# Designing a minibinder against a PTS EIIB type-4 domain

This site on a PTS EIIB type-4 domain-containing protein from Bacillota poses a mixed chemical problem. A helix with exposed hydrophobic side chains lies beside loops bearing charges and backbone polar groups, and a binder must cover the former without burying the latter unpaired. All structures here are computed, and every verdict on binding is a prediction from a modeled interface, not a measurement.

Target sequence: MSIVLARIDDRLIHGQVMTSWLNYTGANRIIIIDDETANDTFLKMIVTSVAPANIKTEVFGTNDGVDAIKQLTEADKVIILAKSPEVYVALTNQGISLEKINIGGMGAKEGRTKFYKNISASSAEKESLKKLVDAGAAVTIQIIAEDKAIDVAKLLT

Starting binder, 63 residues: GLSPAERRAKIARLEREQSRILREYQRVLEDEDAGKLTPEEARAKRADIYARLRRVVEEIKAQ

Backbone model:
């Protein structure tokens, strides 16, 4: 009902990629779930500075994020952003139903290996993605809304 | 000591610098999306922006 996109993106909110998804989904809210960002006033200021002024944008740690999602109403069309799949595993474990999960940005960094084109993942991140697929989520790679979605379940086998 | 007027002027200057740095951050994100910066270049620019912005924010808090 209320969640129109659940996306993994290392850069959280950025540029025309976010504008594409806002236009496609019709979202009126963005909820960022990231413990580091939620606990740092400076990081919070940076991340929210690039959000569109007409979109209510909030940053939460995982527990507060679960509470915020459970309080969504029928008027809410929310994009959830997180930096890693383990955040979505935690949400699911706390009773949040996620039918679709989008991978938009998981770049190369220490501990990750190439997974698909420009998407990299660690062993732990792949395990988290498998848990989401096993829980019934449709997990896809799709950088912008106009791209063809790539089924992650096929890549995990 | 700064006088009250001098302190207000310093804060205003720092706030303008803060706004300028935040606009620079937004441009770095746009340039990376447009392919004008590599991911490595964009990470380096963001690191510089973070350091500069942190200093400005801390100086405003010290007033």

The starting binder, our initial lead, engages the site with two helices. From helix 1, L22, Y25 and Q26 lie against target I46, S49 and V50, while L29, E32 and D33 meet the target loop carrying R11 and H14. From helix 2, Y50, L53, R54 and V57 cover target F42, M45 and I46.

Step 1. D33A together with Y50L gives a poorer predicted binder. In the current lead, binder D33 forms a salt bridge with target R11 and a hydrogen bond to H14, while binder Y50 rests on target F42 and I46. The variant cannot be placed reliably, so its contacts are unknown and neither substitution can be singled out.

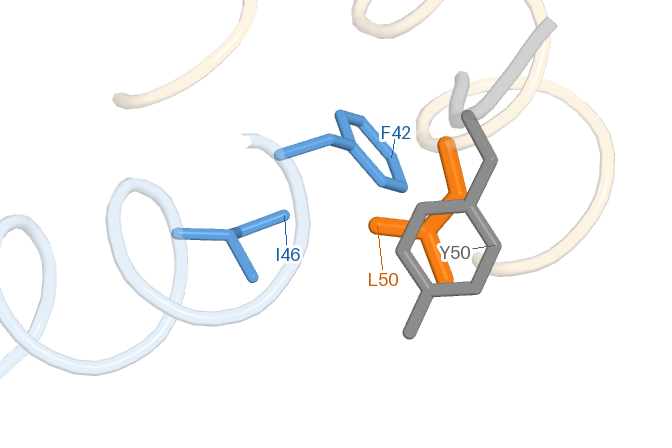
Binder Y50L beside target F42 and I46, with the old side chain gray, the new one orange and target residues blue. Each close-up shows one of several predicted models, with close polar atoms joined by dashes; the description keeps to bonds found in a majority of the models.

Step 2. A34G is predicted to be tolerated, with no real change, and is not carried forward. Neither alanine nor glycine makes a lasting target contact from this helix 1 position, which probably explains the indifference.

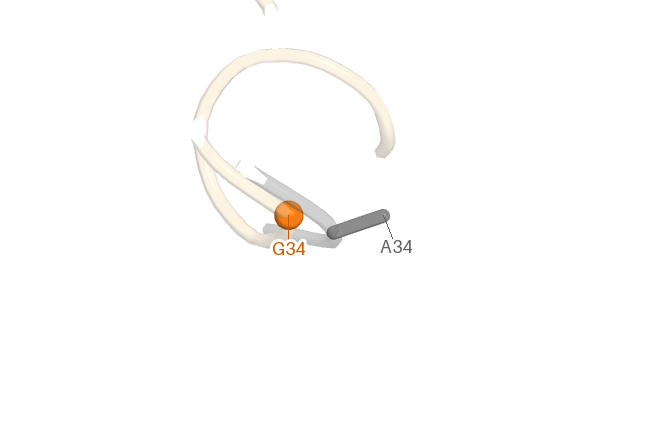
Binder A34G, with no target residue near enough to draw.

Step 3. V57Y is predicted to be advantageous and enters the current lead. Valine at this helix 2 position reaches only target M45, whereas tyrosine spans T41, F42 and M45, so the larger ring plausibly covers more hydrophobic surface. Elsewhere, binder Q18 gains contact with target M45, and binder Q26 hydrogen-bonds to the target S49 backbone. Binder Y50 and L53 give up target F42 and M45, respectively.

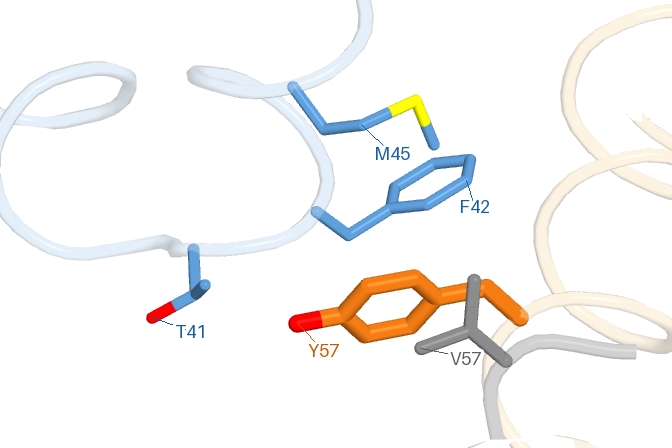
Binder V57Y with target T41, F42 and M45.

Step 4. L22F yields a poorer predicted binder and is dropped. On helix 1, leucine touches target M45 and S49, but phenylalanine keeps only S49. Binder Q18, Q26 and E32 also lose their packing against target M45, V50 and R11, respectively, suggesting that the bulkier ring disturbs the fit of this design.

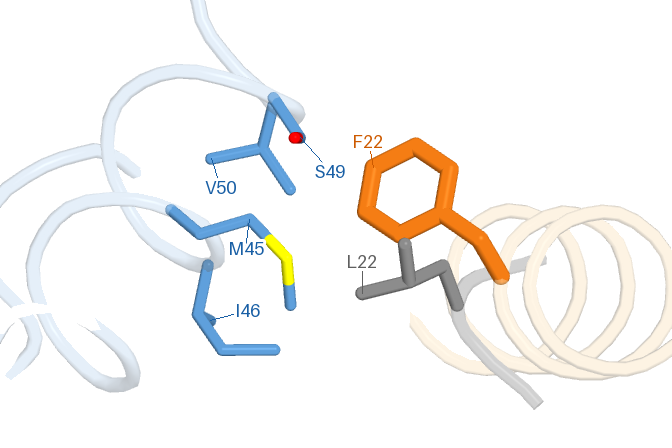
Binder L22F with target M45, I46, S49 and V50.

Step 5. Y25H is predicted to be tolerated, leaving the current lead in place. The helix 1 tyrosine sits against target I46 and V50, which histidine only grazes. New contacts may compensate: binder L29 reaches target V50, and binder D33 hydrogen-bonds to the target G15 backbone.

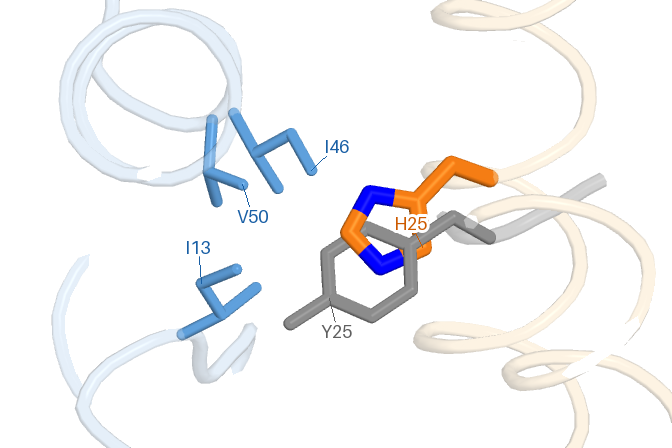
Binder Y25H with target I13, I46 and V50.

Step 6. With L29Q, predicted binding is about the same, and leucine stays. This helix 1 position trades packing against target H14 for a backbone hydrogen bond with target R11, while binder Q26 loses its bond to the target S49 backbone. The gain and losses appear to cancel.

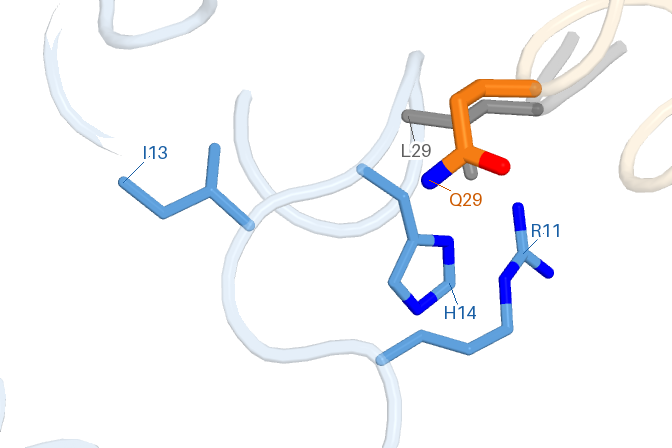
Binder L29Q with target R11, I13 and H14.

Step 7. R54W is predicted to be tolerated but brings no gain and is not kept. The helix 2 arginine forms a salt bridge with target D40 and leans on F42; tryptophan retains only the F42 contact. Either the bridge contributes little or the broad indole ring makes up for it.

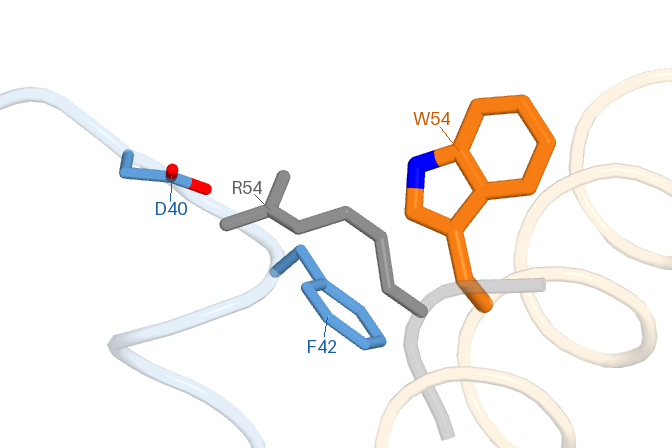
Binder R54W with target D40 and F42.

Step 8. Y50L alone makes a better predicted binder, which becomes the current lead. Tyrosine at this helix 2 position now touches only target I46, whereas leucine meets both F42 and I46, probably because a compact, nonpolar side chain fits them more easily. This points to D33A as the liability in step 1, although that design also lacks binder Y57.

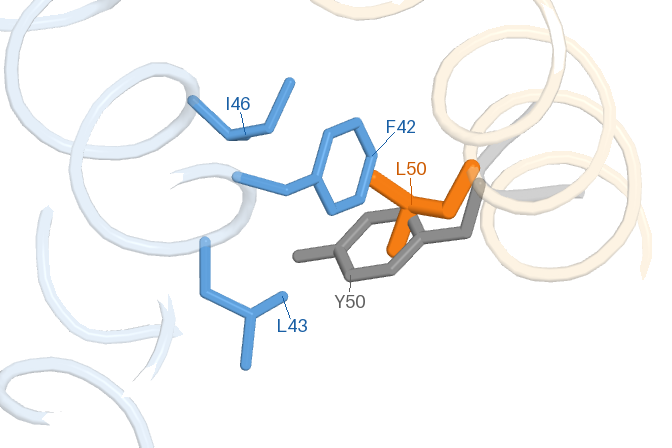
Binder Y50L with target F42, L43 and I46.

Step 9. The pair E32K and D33G is predicted to be severely damaging. In the current lead, binder E32 lies against target R11 and pairs with its charge, and binder D33 hydrogen-bonds to target H14. The variant has no dependable pose. Lysine could repel the arginine, and glycine removes a hydrogen-bonding side chain and may loosen helix 1, but their effects cannot be separated.

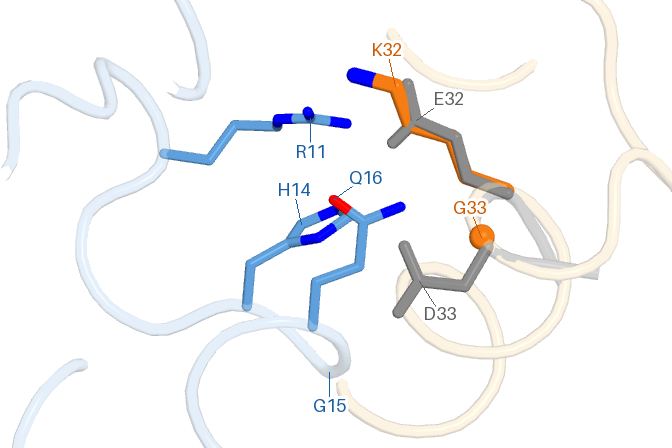
Binder E32K and D33G, laid onto the earlier design's pose, with target R11, H14, G15 and Q16.

Step 10. Y25V gives a poorer predicted binder, so tyrosine stays. Its ring covers target I46 and V50, while valine merely brushes V50. Histidine also weakens these contacts yet is tolerated in step 5, so lost packing is an incomplete explanation. Valine brings no compensating contacts, and its branched side chain may suit the helix less well.

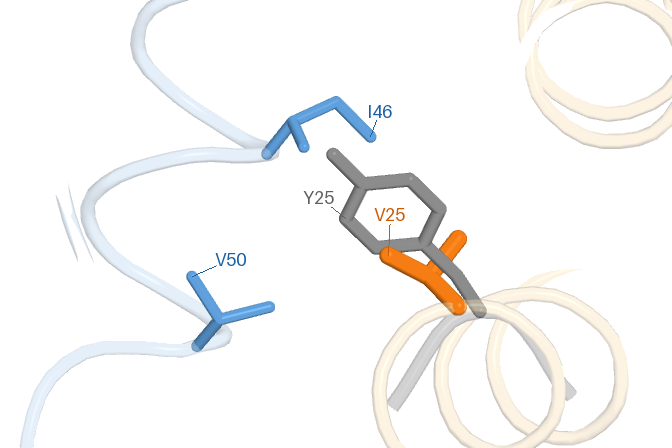
Binder Y25V with target I46 and V50.

Step 11. Combining R46Y and R54M on helix 2 produces a far poorer predicted binder. Binder R46 lies against target R11 despite their like charges, and tyrosine holds no stable contact there. Binder M54 keeps target F42 but lacks the salt bridge to D40, and binder Y57 loses a hydrogen bond to target T41. Since losing that bridge is tolerated in step 7, R46Y is a reasonable suspect, though it is not tested alone.

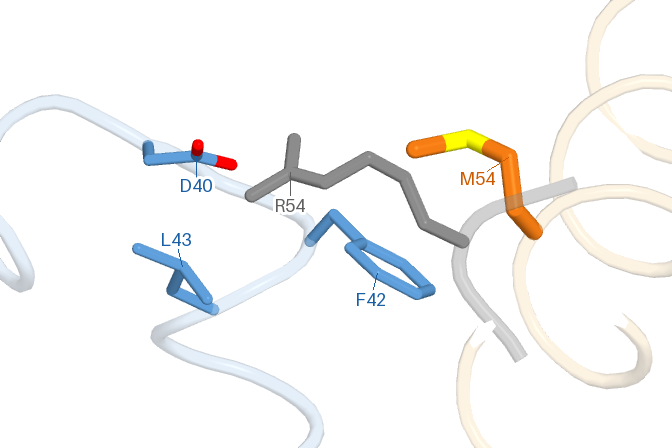
Binder R54M with target D40, F42 and L43.

Step 12. L22F with P39E is predicted to be advantageous, and both join the current lead. Binder L22 touches only target S49 at this point, whereas phenylalanine reaches I46, S49 and V50. On helix 2, glutamate meets target G107 where proline has no persistent contact, while binder Y57 loses its packing against target T41. L22F alone is predicted to be damaging in step 4, so the difference may reflect P39E, the intervening Y50L, or both.

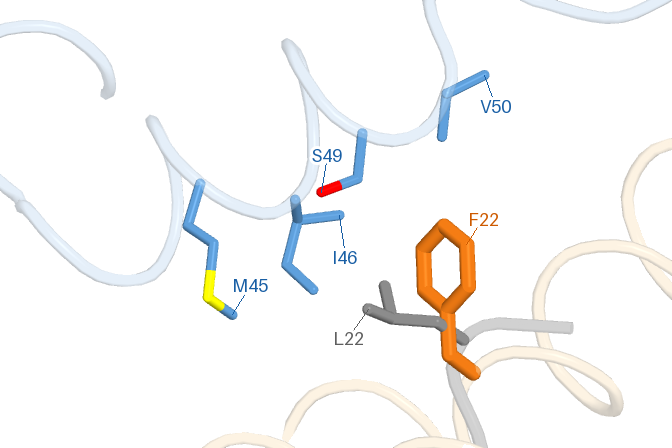
Binder L22F with target M45, I46, S49 and V50.

Step 13. R43F plus R54K is predicted to be strongly damaging, and both helix 2 arginines stay. Binder R43 donates a hydrogen bond to the target A108 backbone, whereas phenylalanine has no side-chain donor and finds no regular partner. Binder K54 keeps target F42 but, although still positive, does not bridge to D40. The loss of these polar links may explain the result, but the blame cannot be apportioned.

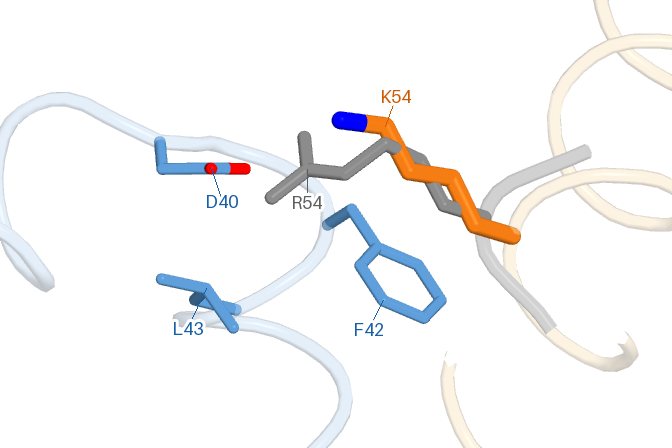
Binder R54K with target D40, F42 and L43.

Step 14. D33Q makes a poorer predicted binder and is set aside. The aspartate forms a salt bridge with target R11 and hydrogen bonds to H14 and the Q16 backbone. Glutamine keeps the backbone bond and rests against target H14, G15 and Q16, but loses the other two interactions, plausibly for want of a charge. Binder Y57 also loses its hydrogen bond to target T41.

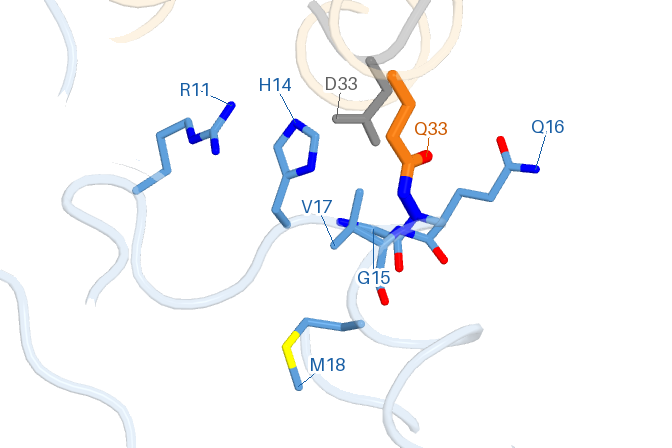
Binder D33Q with target R11, H14, G15 and Q16.

Step 15. F22L and Y57V, which restore two starting residues, give a far poorer predicted binder. Leucine retains target I46 and S49 but misses V50; valine retains target F42 and M45 but cannot hydrogen-bond to T41. Binder D33 and R43 also lose their bonds to the target backbone at Q16 and A108, respectively, suggesting that the two rings together help seat the whole binder.

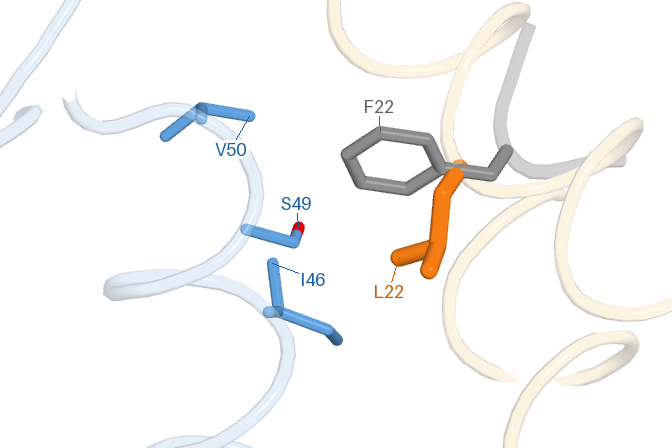
Binder F22L with target I46, S49 and V50.

Step 16. D33H is predicted to be damaging, and the current lead stands. Histidine contacts target H14 and Q16 and hydrogen-bonds to Q16, but lacks aspartate's salt bridge to R11 and hydrogen bond to H14. Binder L29 also slips off target V50. As with glutamine, added packing seems a poor exchange for the carboxylate.

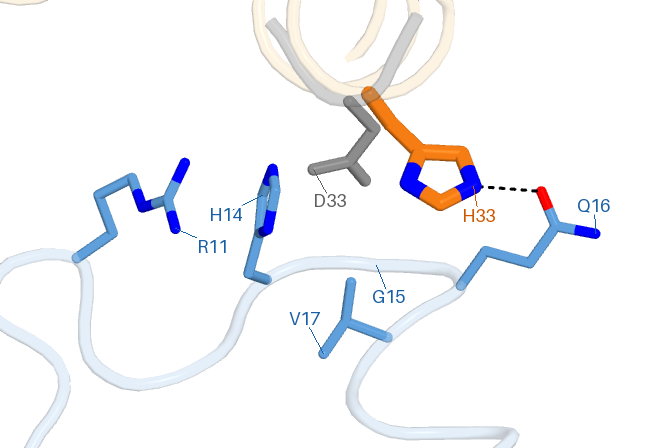
Binder D33H with target R11, H14, G15 and Q16.

The best design overall comes from step 12. It carries L22F, P39E, Y50L and V57Y, has a confidently modeled interface, and is a far better predicted binder than the start.

Final sequence: GLSPAERRAKIARLEREQSRIFREYQRVLEDEDAGKLTEEEARAKRADILARLRRVYEEIKAQ

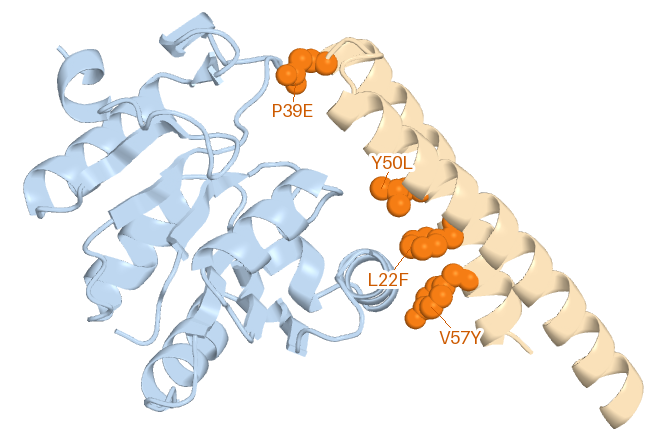
The final complex, with the target pale blue, the binder pale orange and side chains that differ from the start as orange spheres.

Against the target's hydrophobic helix, the predictions favor side chains matched in size to each position: tyrosine at binder 57 over target T41, F42 and M45, and leucine at binder 50 over target F42 and I46. Binder 25 accepts tyrosine or histidine, with valine disfavored. Phenylalanine at binder 22 is favored only in the design that also carries L50 and E39.

At the target loops, the predictions favor aspartate at binder 33, facing target R11 and H14, over glutamine or histidine. They also support binder E32 and R46 beside target R11, and binder E39 and R43 beside target G107 and A108, although that evidence comes only from paired substitutions. Binder positions 29, 34 and 54 each tolerate the one substitution tried there alone. The changes predicted to cost most are stripping the binder's acidic pair, replacing its R43 or R46 together with R54, and shrinking both aromatic side chains at binder 22 and 57.